# Fitting an antibody to the gntR-type domain of Rv0494

How can one binding surface accommodate acidic, basic and oily side chains that lie close together? Charged groups need partners when they lose their water, while hydrophobic groups need a matching shape. An antibody Fv meets this problem on the gntR-type helix-turn-helix domain of Rv0494, an uncharacterized transcriptional regulator from Mycobacterium tuberculosis.

Target sequence: QRVDERIATTIADAILDGVFPPGSTLPPERDLAERLGVNRTSLRQGLARLQQMGLIEVRHGSGSVVRDP

Starting design: VH: EVQLVQSGAEVKKPGASVKVSCKASGYTFTDQIMHWVRQAPGQGLEWIGGINPGTGEAFYRRKFQGRVTMTADTSTSTVYMELSSLRSEDTAVYYCARIDYLGIELSFYWGQGTLVTVSS VL: DVQVTQSPSSLSASVGDRVTITCRSSQSVKSYNGYDRFSWYLHKPGKAPQLLIYEASRRASGVPDRFSGSGSGTDFTLTISSLQPEDFATYYCQQHSRRTRTFGQGTKVEIK

Here is the predicted structure of the unmutated complex.
């Protein structure tokens, strides 16, 4: 499985289990990448997957916001 | 190193309440859900519920709703599970457990367990 | 709550045997991203449960390839292709499709 798919699944599980509530902002990309042990390029690809799936919304200058399902 | 240290064994009468604590260290307390699982003698694992220590939001298995309350104290990095209206079938070892959602692979960290005995 | 039925409750096997354990969930465990929120655990007395399989079929880190998971939606299987002495334990499946978690009843794998 690709690293970006793995990243997307891990964060999706966290959202669905209530670690990141709807309307909240995910940790900054640098912090997330460090905590997940991945480079920022792979993280951004994972976040793009999450946005495509409708779980998050990326905002200018603010980072990613968790969408209400 | 992640550690979950639970309060000591309890002996209770039917109808009483018990409150078990779980003190966490080795990670950012508010970043992870804390779960509670029990195992009655000769029985399997049974999930009771979990709490988001950052928001204070708890969620319970339906069979325990109305009898269980989970709370978190961020100043001491401690989660509590209180079970009321105790019955003999509530005799079990109670565990707190943490799942690491922000690693690539899931991992579990478990407390040492707290024996709760409910007897007349 | 989602119900999970695990079978068998126990089995006897010899080293080298192929072991199959099944679980059925009363509702689909798929998230809307298509992944199954379903796991398998190994538990020995006096030790913490060990995660074996997550997302129905993915082995956790350090888990030997003799452990495999299969199935989707409501029906799931754990297979141990060649049982080893350290594999005698109780196995649990678990779903977490709706924030709540439900363990199966457990399968005790005993030496024949």
């Amino acid at each position: 499985q690709r690293v970006d798919e793995r990243i997307a699944t891990t964060i999706a599980d966290a959202i669905l289990d209530g670690v990141f509530p709807p309307g909240s902002t995910l940790p900054p990309e640098r912090d997330l990448a460090e905590r997940l042990g991945v480079n920022r390029t792979s993280l951004r690809q994972g976040l793009a997957r999450l946005q495509q799936m409708g779980l998050i919304e990326v905002r200018h200058g603010s980072g990613s916001v968790v969408r209400d399902p | 190193e992640v550690q979950l240290v639970q309060s000591g064994a309890e002996v209770k009468k039917p109808g009483a309440s018990v409150k078990v604590s779980c003190k966490a260290s080795g990670y950012t307390f508010t970043d992870q859900i804390m779960h509670w699982v029990r195992q009655a003698p000769g029985q399997g694992l049974e999930w009771i519920g979990g709490i988001n220590p950052g928001t204070g939001e708890a969620f319970y298995r339906r069979k325990f709703q109305g009898r269980v309350t989970m709370t978190a104290d961020t100043s001491t990095s401690t989660v509590y599970m209180e079970l009321s209206s105790l019955r003999s079938e509530d005799t079990a070892v109670y565990y707190c457990a943490r799942i690491d959602y922000l690693g690539i692979e899931l991992s579990f960290y478990w407390g040492q367990g707290t024996l709760v005995t409910v007897s007349s | 709550d989602v119900q999970v039925t695990q079978s068998p409750s126990s089995l006897s096997a010899s080293v080298g045997d192929r072991v199959t354990i099944t679980c059925r969930s009363s509702q689909s465990v798929k998230s809307y991203n298509g992944y199954d929120r379903f796991s398998w655990y190994l538990h020995k007395p006096g030790k913490a449960p060990q995660l074996l399989i997550y997302e129905a079929s993915r082995r956790a880190s350090g888990v030997p390839d003799r452990f495999s998971g299969s199935g989707s939606g409501t029906d799931f299987t754990l297979t141990i292709s060649s049982l080893q002495p350290e594999d005698f334990a109780t196995y649990y499946c678990q779903q977490h499709s709706r924030r709540t978690r439900t363990f199966g009843q457990g399968t005790k794998v005993e030496i024949k």

All structures and binding outcomes here are computed predictions, not measurements. Antibody residues carry H: for the heavy chain or L: for the light chain, and target residues have no prefix. Numbering is sequential along each chain. Each step alters the working design, the best so far, and is compared with it.

1. Weaker or stronger: the binder with glutamine in place of H:Asp31? Weaker, by prediction, so aspartate stays. This CDR-H1 residue forms a salt bridge with the target's Arg35. Glutamine has no charge to offer, but the variant cannot be placed reliably on the target, so the lost bridge is not established as the cause.

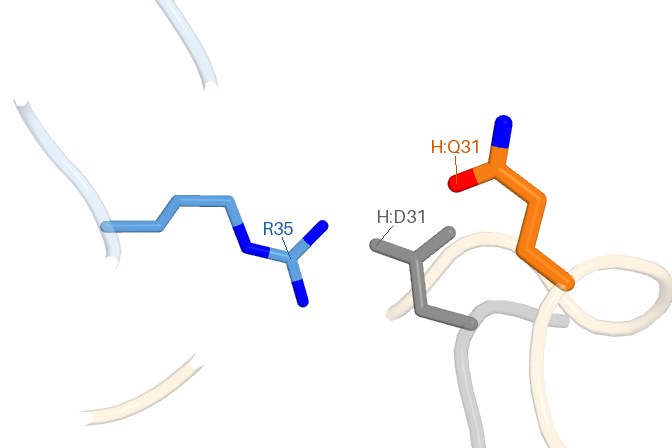
Glutamine in place of H:Asp31 near Arg35, with the old side chain gray, the new one orange and target residues blue. The close-ups each come from a single predicted structure, whose polar contacts are dashed; the text counts only contacts that most of the models share.

2. Does lysine in place of H:Tyr101 bring about stronger binding than the working design has? No, predicted binding is about level, and tyrosine stays. In CDR-H3, tyrosine lies against Asp13, Ala14, Asp17 and Val19 and hydrogen-bonds to Asp17. Lysine forms salt bridges with both aspartates but packs only against Asp13, perhaps gaining in charge pairing what it loses in surface contact.

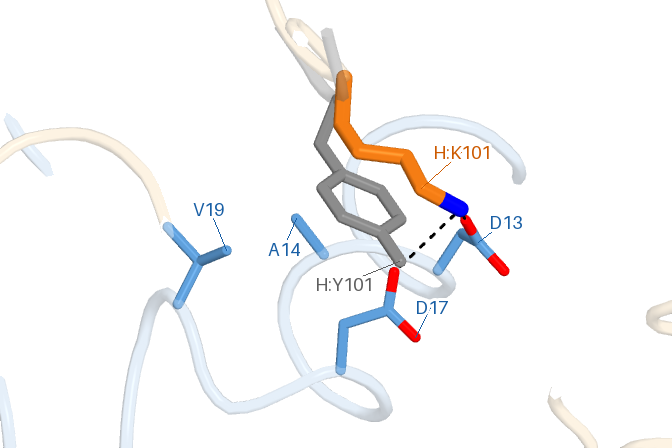
Lysine in place of H:Tyr101, with Asp13, Ala14, Asp17 and Val19.

3. Is tryptophan in place of H:Leu102 bad news for binding? No, the prediction is neutral, and leucine remains. The larger CDR-H3 side chain keeps leucine's contacts with Phe20 and Arg35 and adds Ala14, Leu32 and Leu36. However, H:Tyr101 lets go of Asp17 and L:Glu55 loses its salt bridge to Arg6, which may cancel the gain.

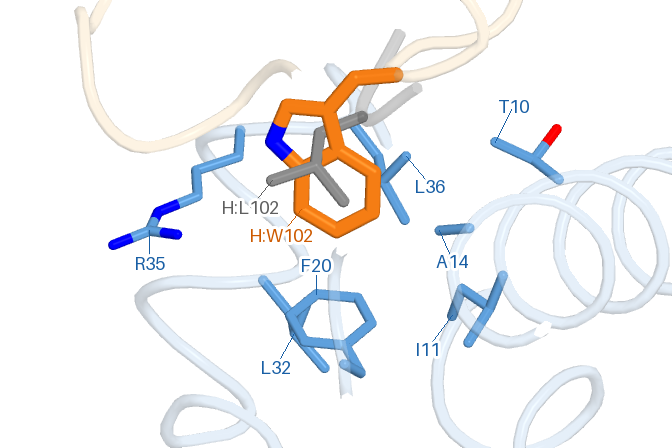
Tryptophan in place of H:Leu102, with Ala14, Phe20, Leu32, Arg35 and Leu36.

4. Does valine in place of H:Ile33 make the antibody bind better? No, modelled binding stays about the same, and the change is set aside. This CDR-H1 residue still touches Val19 and now meets Gly18 too. Both side chains are branched and nonpolar, which plausibly suits this target loop.

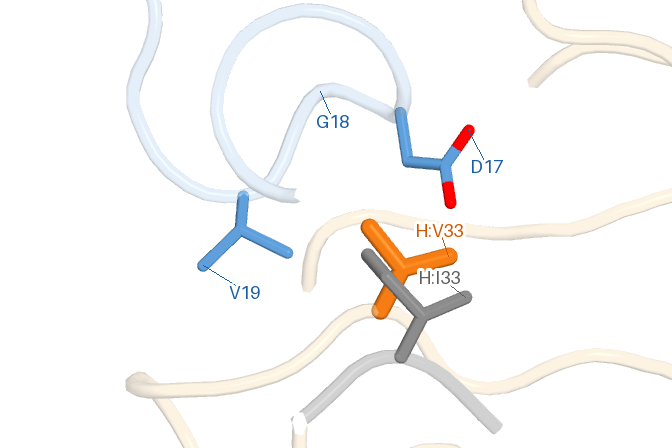
Valine in place of H:Ile33, with Asp17, Gly18 and Val19.

5. What do phenylalanine in place of L:Tyr35 and glycine in place of L:Arg99 do to binding? They are predicted to impair it greatly, and both are dropped. The CDR-L1 tyrosine hydrogen-bonds to Gln1 and rests on Thr9, while the CDR-L3 arginine lies against Asp17. The pair removes a hydroxyl and a whole side chain, but it yields no dependable model of the complex, and neither change can be singled out.

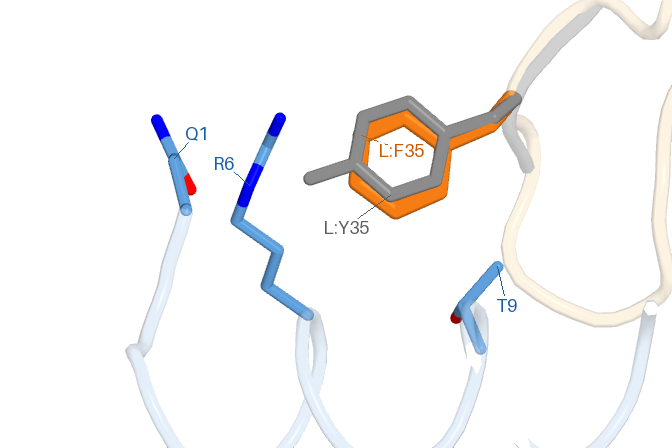
Phenylalanine in place of L:Tyr35, with Gln1, Arg6 and Thr9, the old binder laid onto the new pose.

6. Would aspartate in place of H:Gln32, with phenylalanine in place of H:Leu102, count as affinity maturation? Yes, predicted affinity rises, and both enter the working design. Position H:32 in CDR-H1 makes no consistent target contact before or after. Phenylalanine keeps Phe20 and Arg35 and adds Leu36, while H:Asn52 gains a hydrogen bond to the Val19 backbone. A ring may fill this hydrophobic patch better, though the gain belongs to the pair.

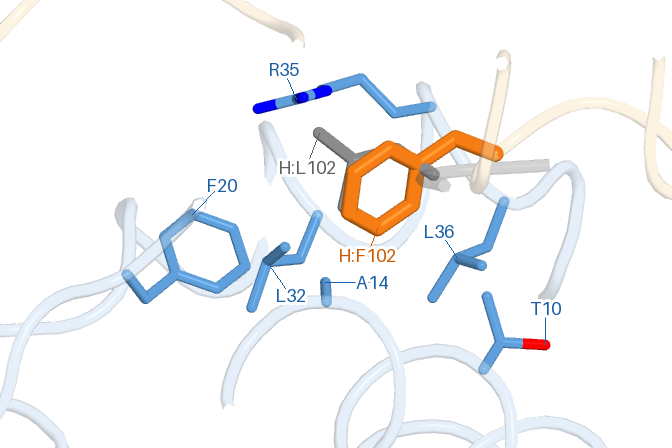
Phenylalanine in place of H:Leu102, with Phe20, Leu32, Arg35 and Leu36.

7. Weaker or stronger: the binder with phenylalanine in place of L:Ser31? Neither, by prediction, so serine stays. This CDR-L1 serine only grazes Leu16, whereas the ring settles against Leu16, Met53 and Leu55. Its neighbour L:Tyr32 loses Leu16 and Leu55, so one ring seems to take over the other's job.

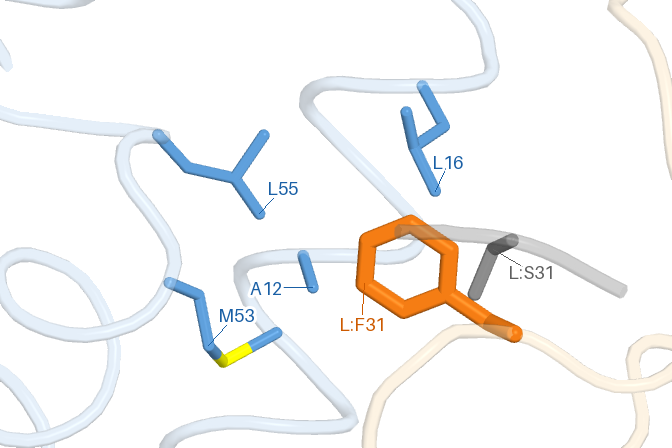
Phenylalanine in place of L:Ser31, with Ala12, Leu16, Met53 and Leu55.

8. Do alanine in place of H:Asp31 and threonine in place of H:Asn52 bring about stronger binding? No, computed binding roughly matches the working design, and neither is kept. The salt bridge to Arg35 gives way to a hydrogen bond from alanine's backbone. In CDR-H2, asparagine's hydrogen bonds to the Gly18 and Val19 backbone become faint contacts with Gly18 and Pro21. The binder shifts, and new contacts, including H:Thr55 with Pro21, may compensate.

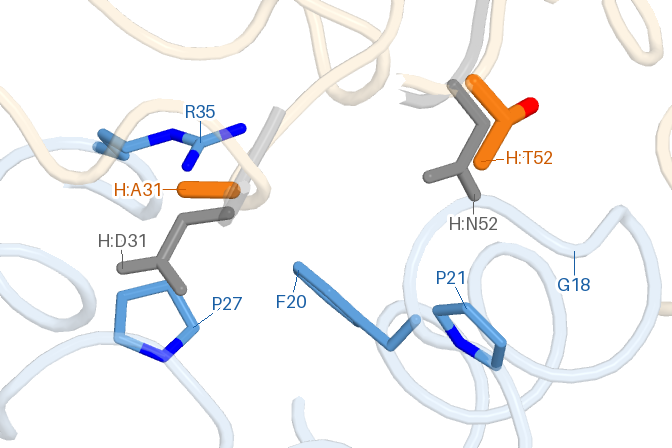
Alanine in place of H:Asp31 and threonine in place of H:Asn52, with Gly18, Pro21 and Arg35, the old binder laid onto the new pose.

9. Is arginine in place of H:Leu106 bad news for binding? No, good news: predicted binding rises, and arginine is carried forward. Leucine at this CDR-H3 position has no lasting contact with the target, but arginine forms a salt bridge with Asp13. L:Tyr35 also gains packing and hydrogen bonds there. The likely benefit is that a long, positive side chain reaches a carboxylate that leucine cannot pair with.

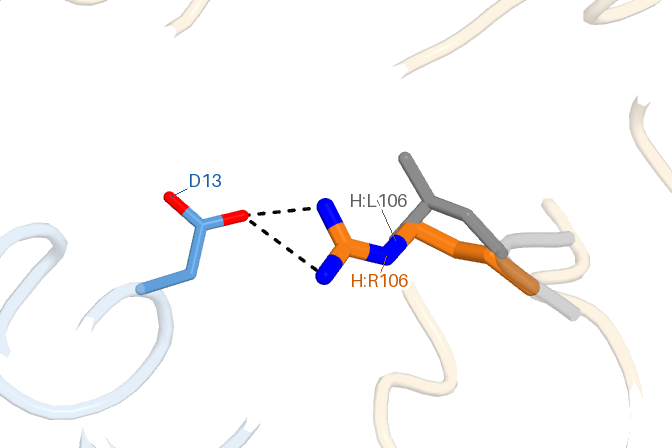
Arginine in place of H:Leu106, with Asp13.

10. Do phenylalanine in place of L:Ser31 and arginine in place of L:His96 make the antibody bind better? No, predicted binding hardly moves, and neither is adopted. Where serine skims Leu16, the ring meets Thr9, Asp13 and Leu16. In CDR-L3, arginine replaces histidine's hydrogen bond to Asp17 with salt bridges to both aspartates. L:Tyr35 loses its hold on Asp13, suggesting that the newcomers displace an existing partner.

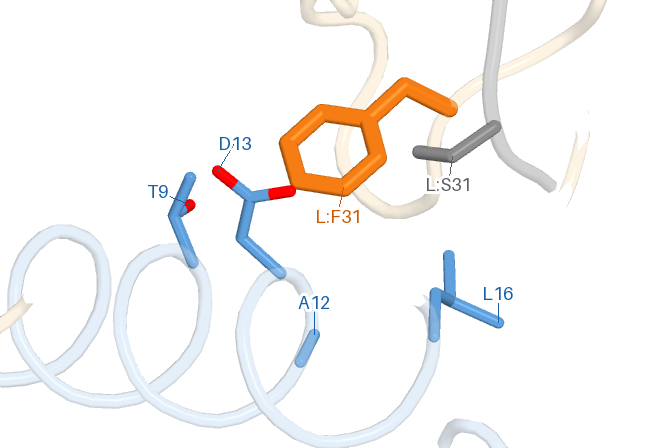
Phenylalanine in place of L:Ser31, with Thr9, Ala12, Asp13 and Leu16.

11. What do threonine in place of H:Tyr101 and phenylalanine in place of L:Tyr32 do to binding? They have little predicted effect, and both tyrosines stay. Threonine gives up the contacts with Asp13, Ala14, Asp17 and Val19. In CDR-L1, phenylalanine keeps Leu55 but loses Met53 and Pro69. Although H:Phe102 picks up Leu32, the contacts do not explain why these losses cost so little.

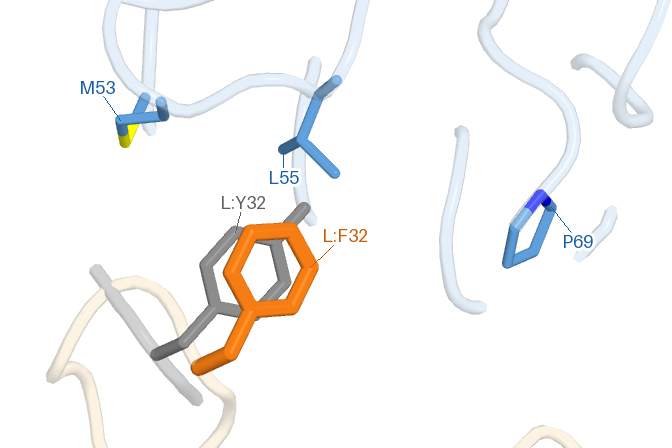
Phenylalanine in place of L:Tyr32, with Met53, Leu55 and Pro69.

12. Would isoleucine in place of H:Phe102 be an affinity-maturing change? No, it erodes predicted affinity, so phenylalanine stays. Isoleucine still touches Phe20, Arg35 and Leu36 and trades Thr10 for Ile11. Hydrogen bonds from H:Asn52 to Val19 and from L:Arg37 to the Asp13 backbone disappear. A flat ring may fit this patch in a way that better positions the surrounding loops.

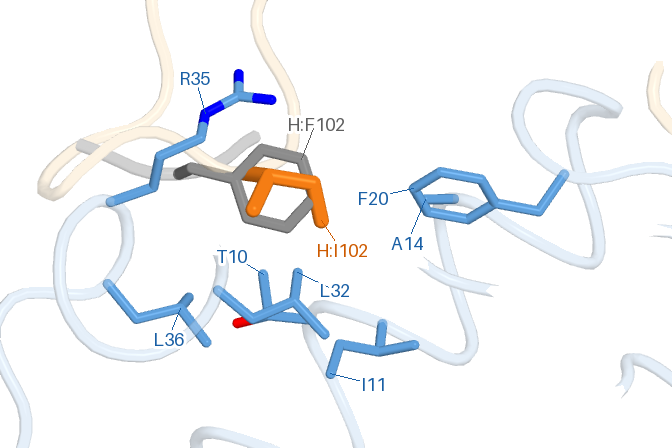
Isoleucine in place of H:Phe102, with Thr10, Ile11, Phe20, Arg35 and Leu36.

13. Weaker or stronger: the binder with asparagine in place of H:Ile33? Neither, in the model, and the change is not kept. Isoleucine lies against Gly18 and Val19, while asparagine keeps Val19 and hydrogen-bonds to the Asp17 backbone. That bond may only repay the cost of taking an amide out of water.

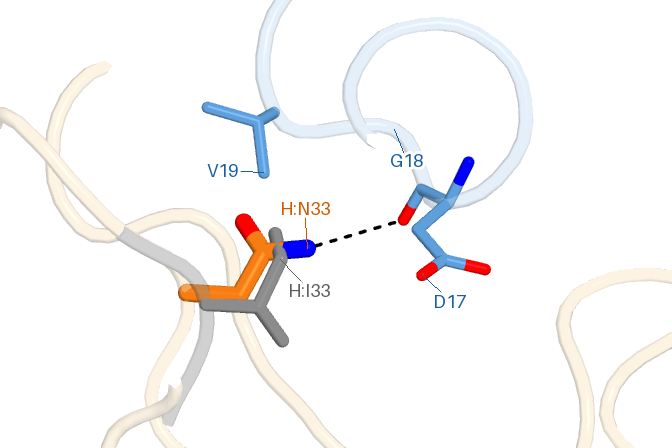
Asparagine in place of H:Ile33, with Asp17, Gly18 and Val19.

14. Does valine in place of H:Ile33 bring about stronger binding in the present working design? Yes, slightly stronger binding is predicted, and valine is carried forward. Both side chains touch Gly18 and Val19, so the contacts offer no explanation. The same change is neutral in step 4, so this small benefit may depend on the changes adopted since.

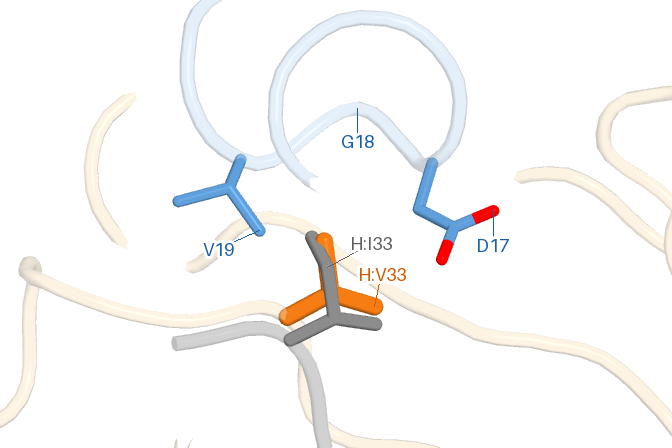
Valine in place of H:Ile33, beside Asp17, Gly18 and Val19.

15. Is histidine in place of L:Arg37 bad news for binding? Yes, predicted binding suffers, and arginine stays. From CDR-L1, arginine forms salt bridges with Asp13 and Asp17 and leans on Leu16. Histidine keeps Leu16 and hydrogen-bonds to Asp13 but makes neither bridge. Being shorter and mostly uncharged, it probably cannot serve both carboxylates.

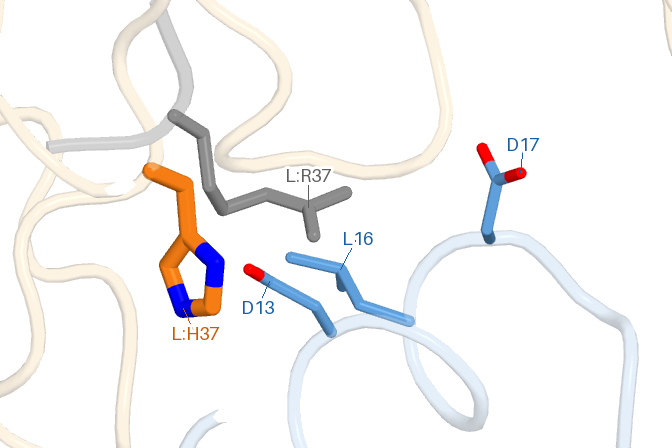
Histidine in place of L:Arg37, with Asp13, Leu16 and Asp17.

16. Do valine in place of H:Asp32 and phenylalanine in place of L:Asn33 make the antibody bind better? No, expected binding is about the same, and both are set aside. Either residue at H:32 merely brushes Val19. In CDR-L1, phenylalanine gives up asparagine's hydrogen bond to Thr9, keeps Met53 and adds Ala12 and Leu55. As in step 7, L:Tyr32 loses Leu16 and Leu55, suggesting competition for one patch.

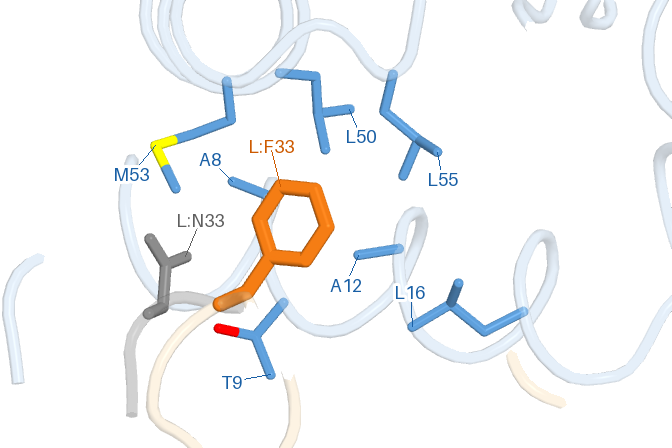
Phenylalanine in place of L:Asn33, with Thr9, Ala12, Leu16, Met53 and Leu55.

17. What does lysine in place of H:Phe59 do to binding? It has no clear predicted effect, and phenylalanine remains. This CDR-H2 ring only just reaches Asp17, and lysine finds no steady partner. A positive charge seems to add little merely by being near the acidic patch.

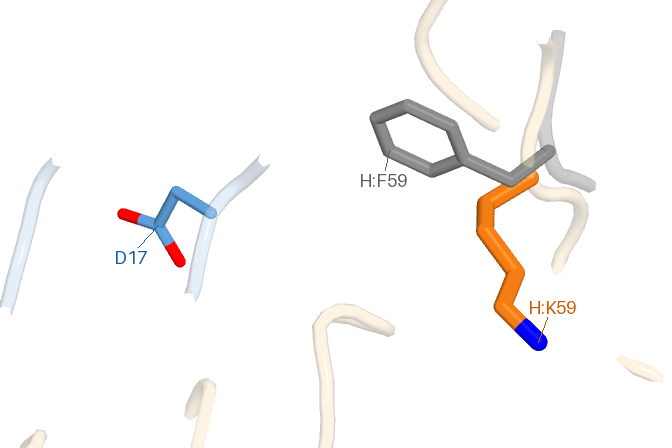
Lysine in place of H:Phe59, with Asp17.

18. Would lysine in place of L:Arg99 be an affinity-maturing change? No, computed affinity stays flat, and arginine remains. By now arginine has only a glancing contact with Leu16. Lysine lies against Asp17 and Gly18 without forming a salt bridge, so either long, basic side chain appears acceptable.

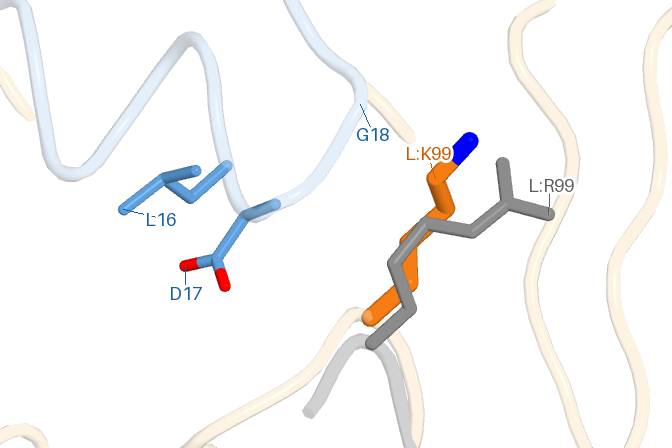
Lysine in place of L:Arg99, with Leu16, Asp17 and Gly18.

19. Weaker or stronger: the binder with tyrosine in place of L:Arg101? Far weaker, by prediction, so arginine stays. This CDR-L3 arginine forms a salt bridge with Asp17, which tyrosine scarcely reaches. H:Val33 and H:Asn52 also lose Gly18, and new heavy-chain salt bridges to Arg35 do not make up the difference. The pairing with Asp17 probably helps to seat the wider interface.

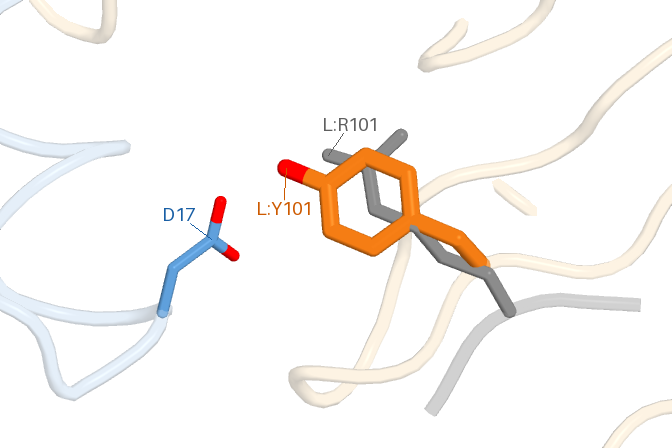
Tyrosine in place of L:Arg101, with Asp17, the old binder laid onto the new pose.

The best design overall comes from step 14. It has aspartate in place of H:Gln32, valine in place of H:Ile33, phenylalanine in place of H:Leu102 and arginine in place of H:Leu106, with the light chain unchanged. Its interface is modelled with confidence, and it is predicted to bind far better than the starting design.

Final design: VH: EVQLVQSGAEVKKPGASVKVSCKASGYTFTDDVMHWVRQAPGQGLEWIGGINPGTGEAFYRRKFQGRVTMTADTSTSTVYMELSSLRSEDTAVYYCARIDYFGIERSFYWGQGTLVTVSS VL: DVQVTQSPSSLSASVGDRVTITCRSSQSVKSYNGYDRFSWYLHKPGKAPQLLIYEASRRASGVPDRFSGSGSGTDFTLTISSLQPEDFATYYCQQHSRRTRTFGQGTKVEIK

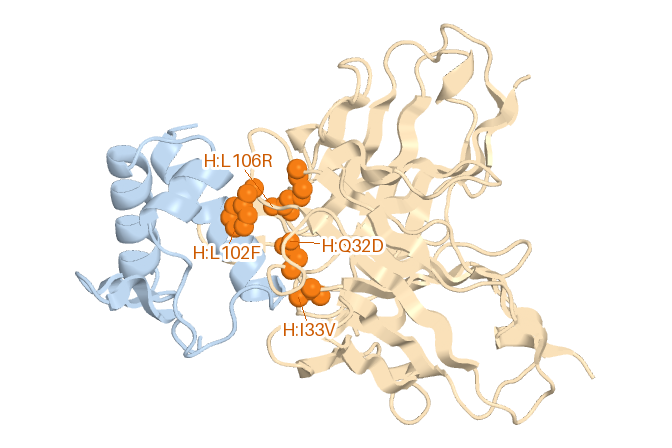
The whole final complex, with the target pale blue, the binder pale orange and side chains that differ from the start as orange spheres.

What, then, does this target want? The predictions favor positive side chains that reach Asp13 and Asp17 directly: arginine at L:101 for Asp17, at H:106 for Asp13, and at L:37 for both. For the patch around Phe20, Arg35 and Leu36, they favor phenylalanine at H:102, where isoleucine does worse and tryptophan does no better than leucine. Against Gly18 and Val19, valine at H:33 has a slight edge.

H:Asp31, H:Asn52, H:Tyr101 and L:Tyr32 also line the modelled interface, yet each can be replaced in a paired change at little predicted cost. The predictions argue against giving up the arginines at L:37 and L:101, against glutamine at H:31, and against combining phenylalanine at L:35 with glycine at L:99. They show no reward for extra CDR-L1 rings near Leu16, Met53 and Leu55, or for added charges that find no partner or come at the expense of existing contacts.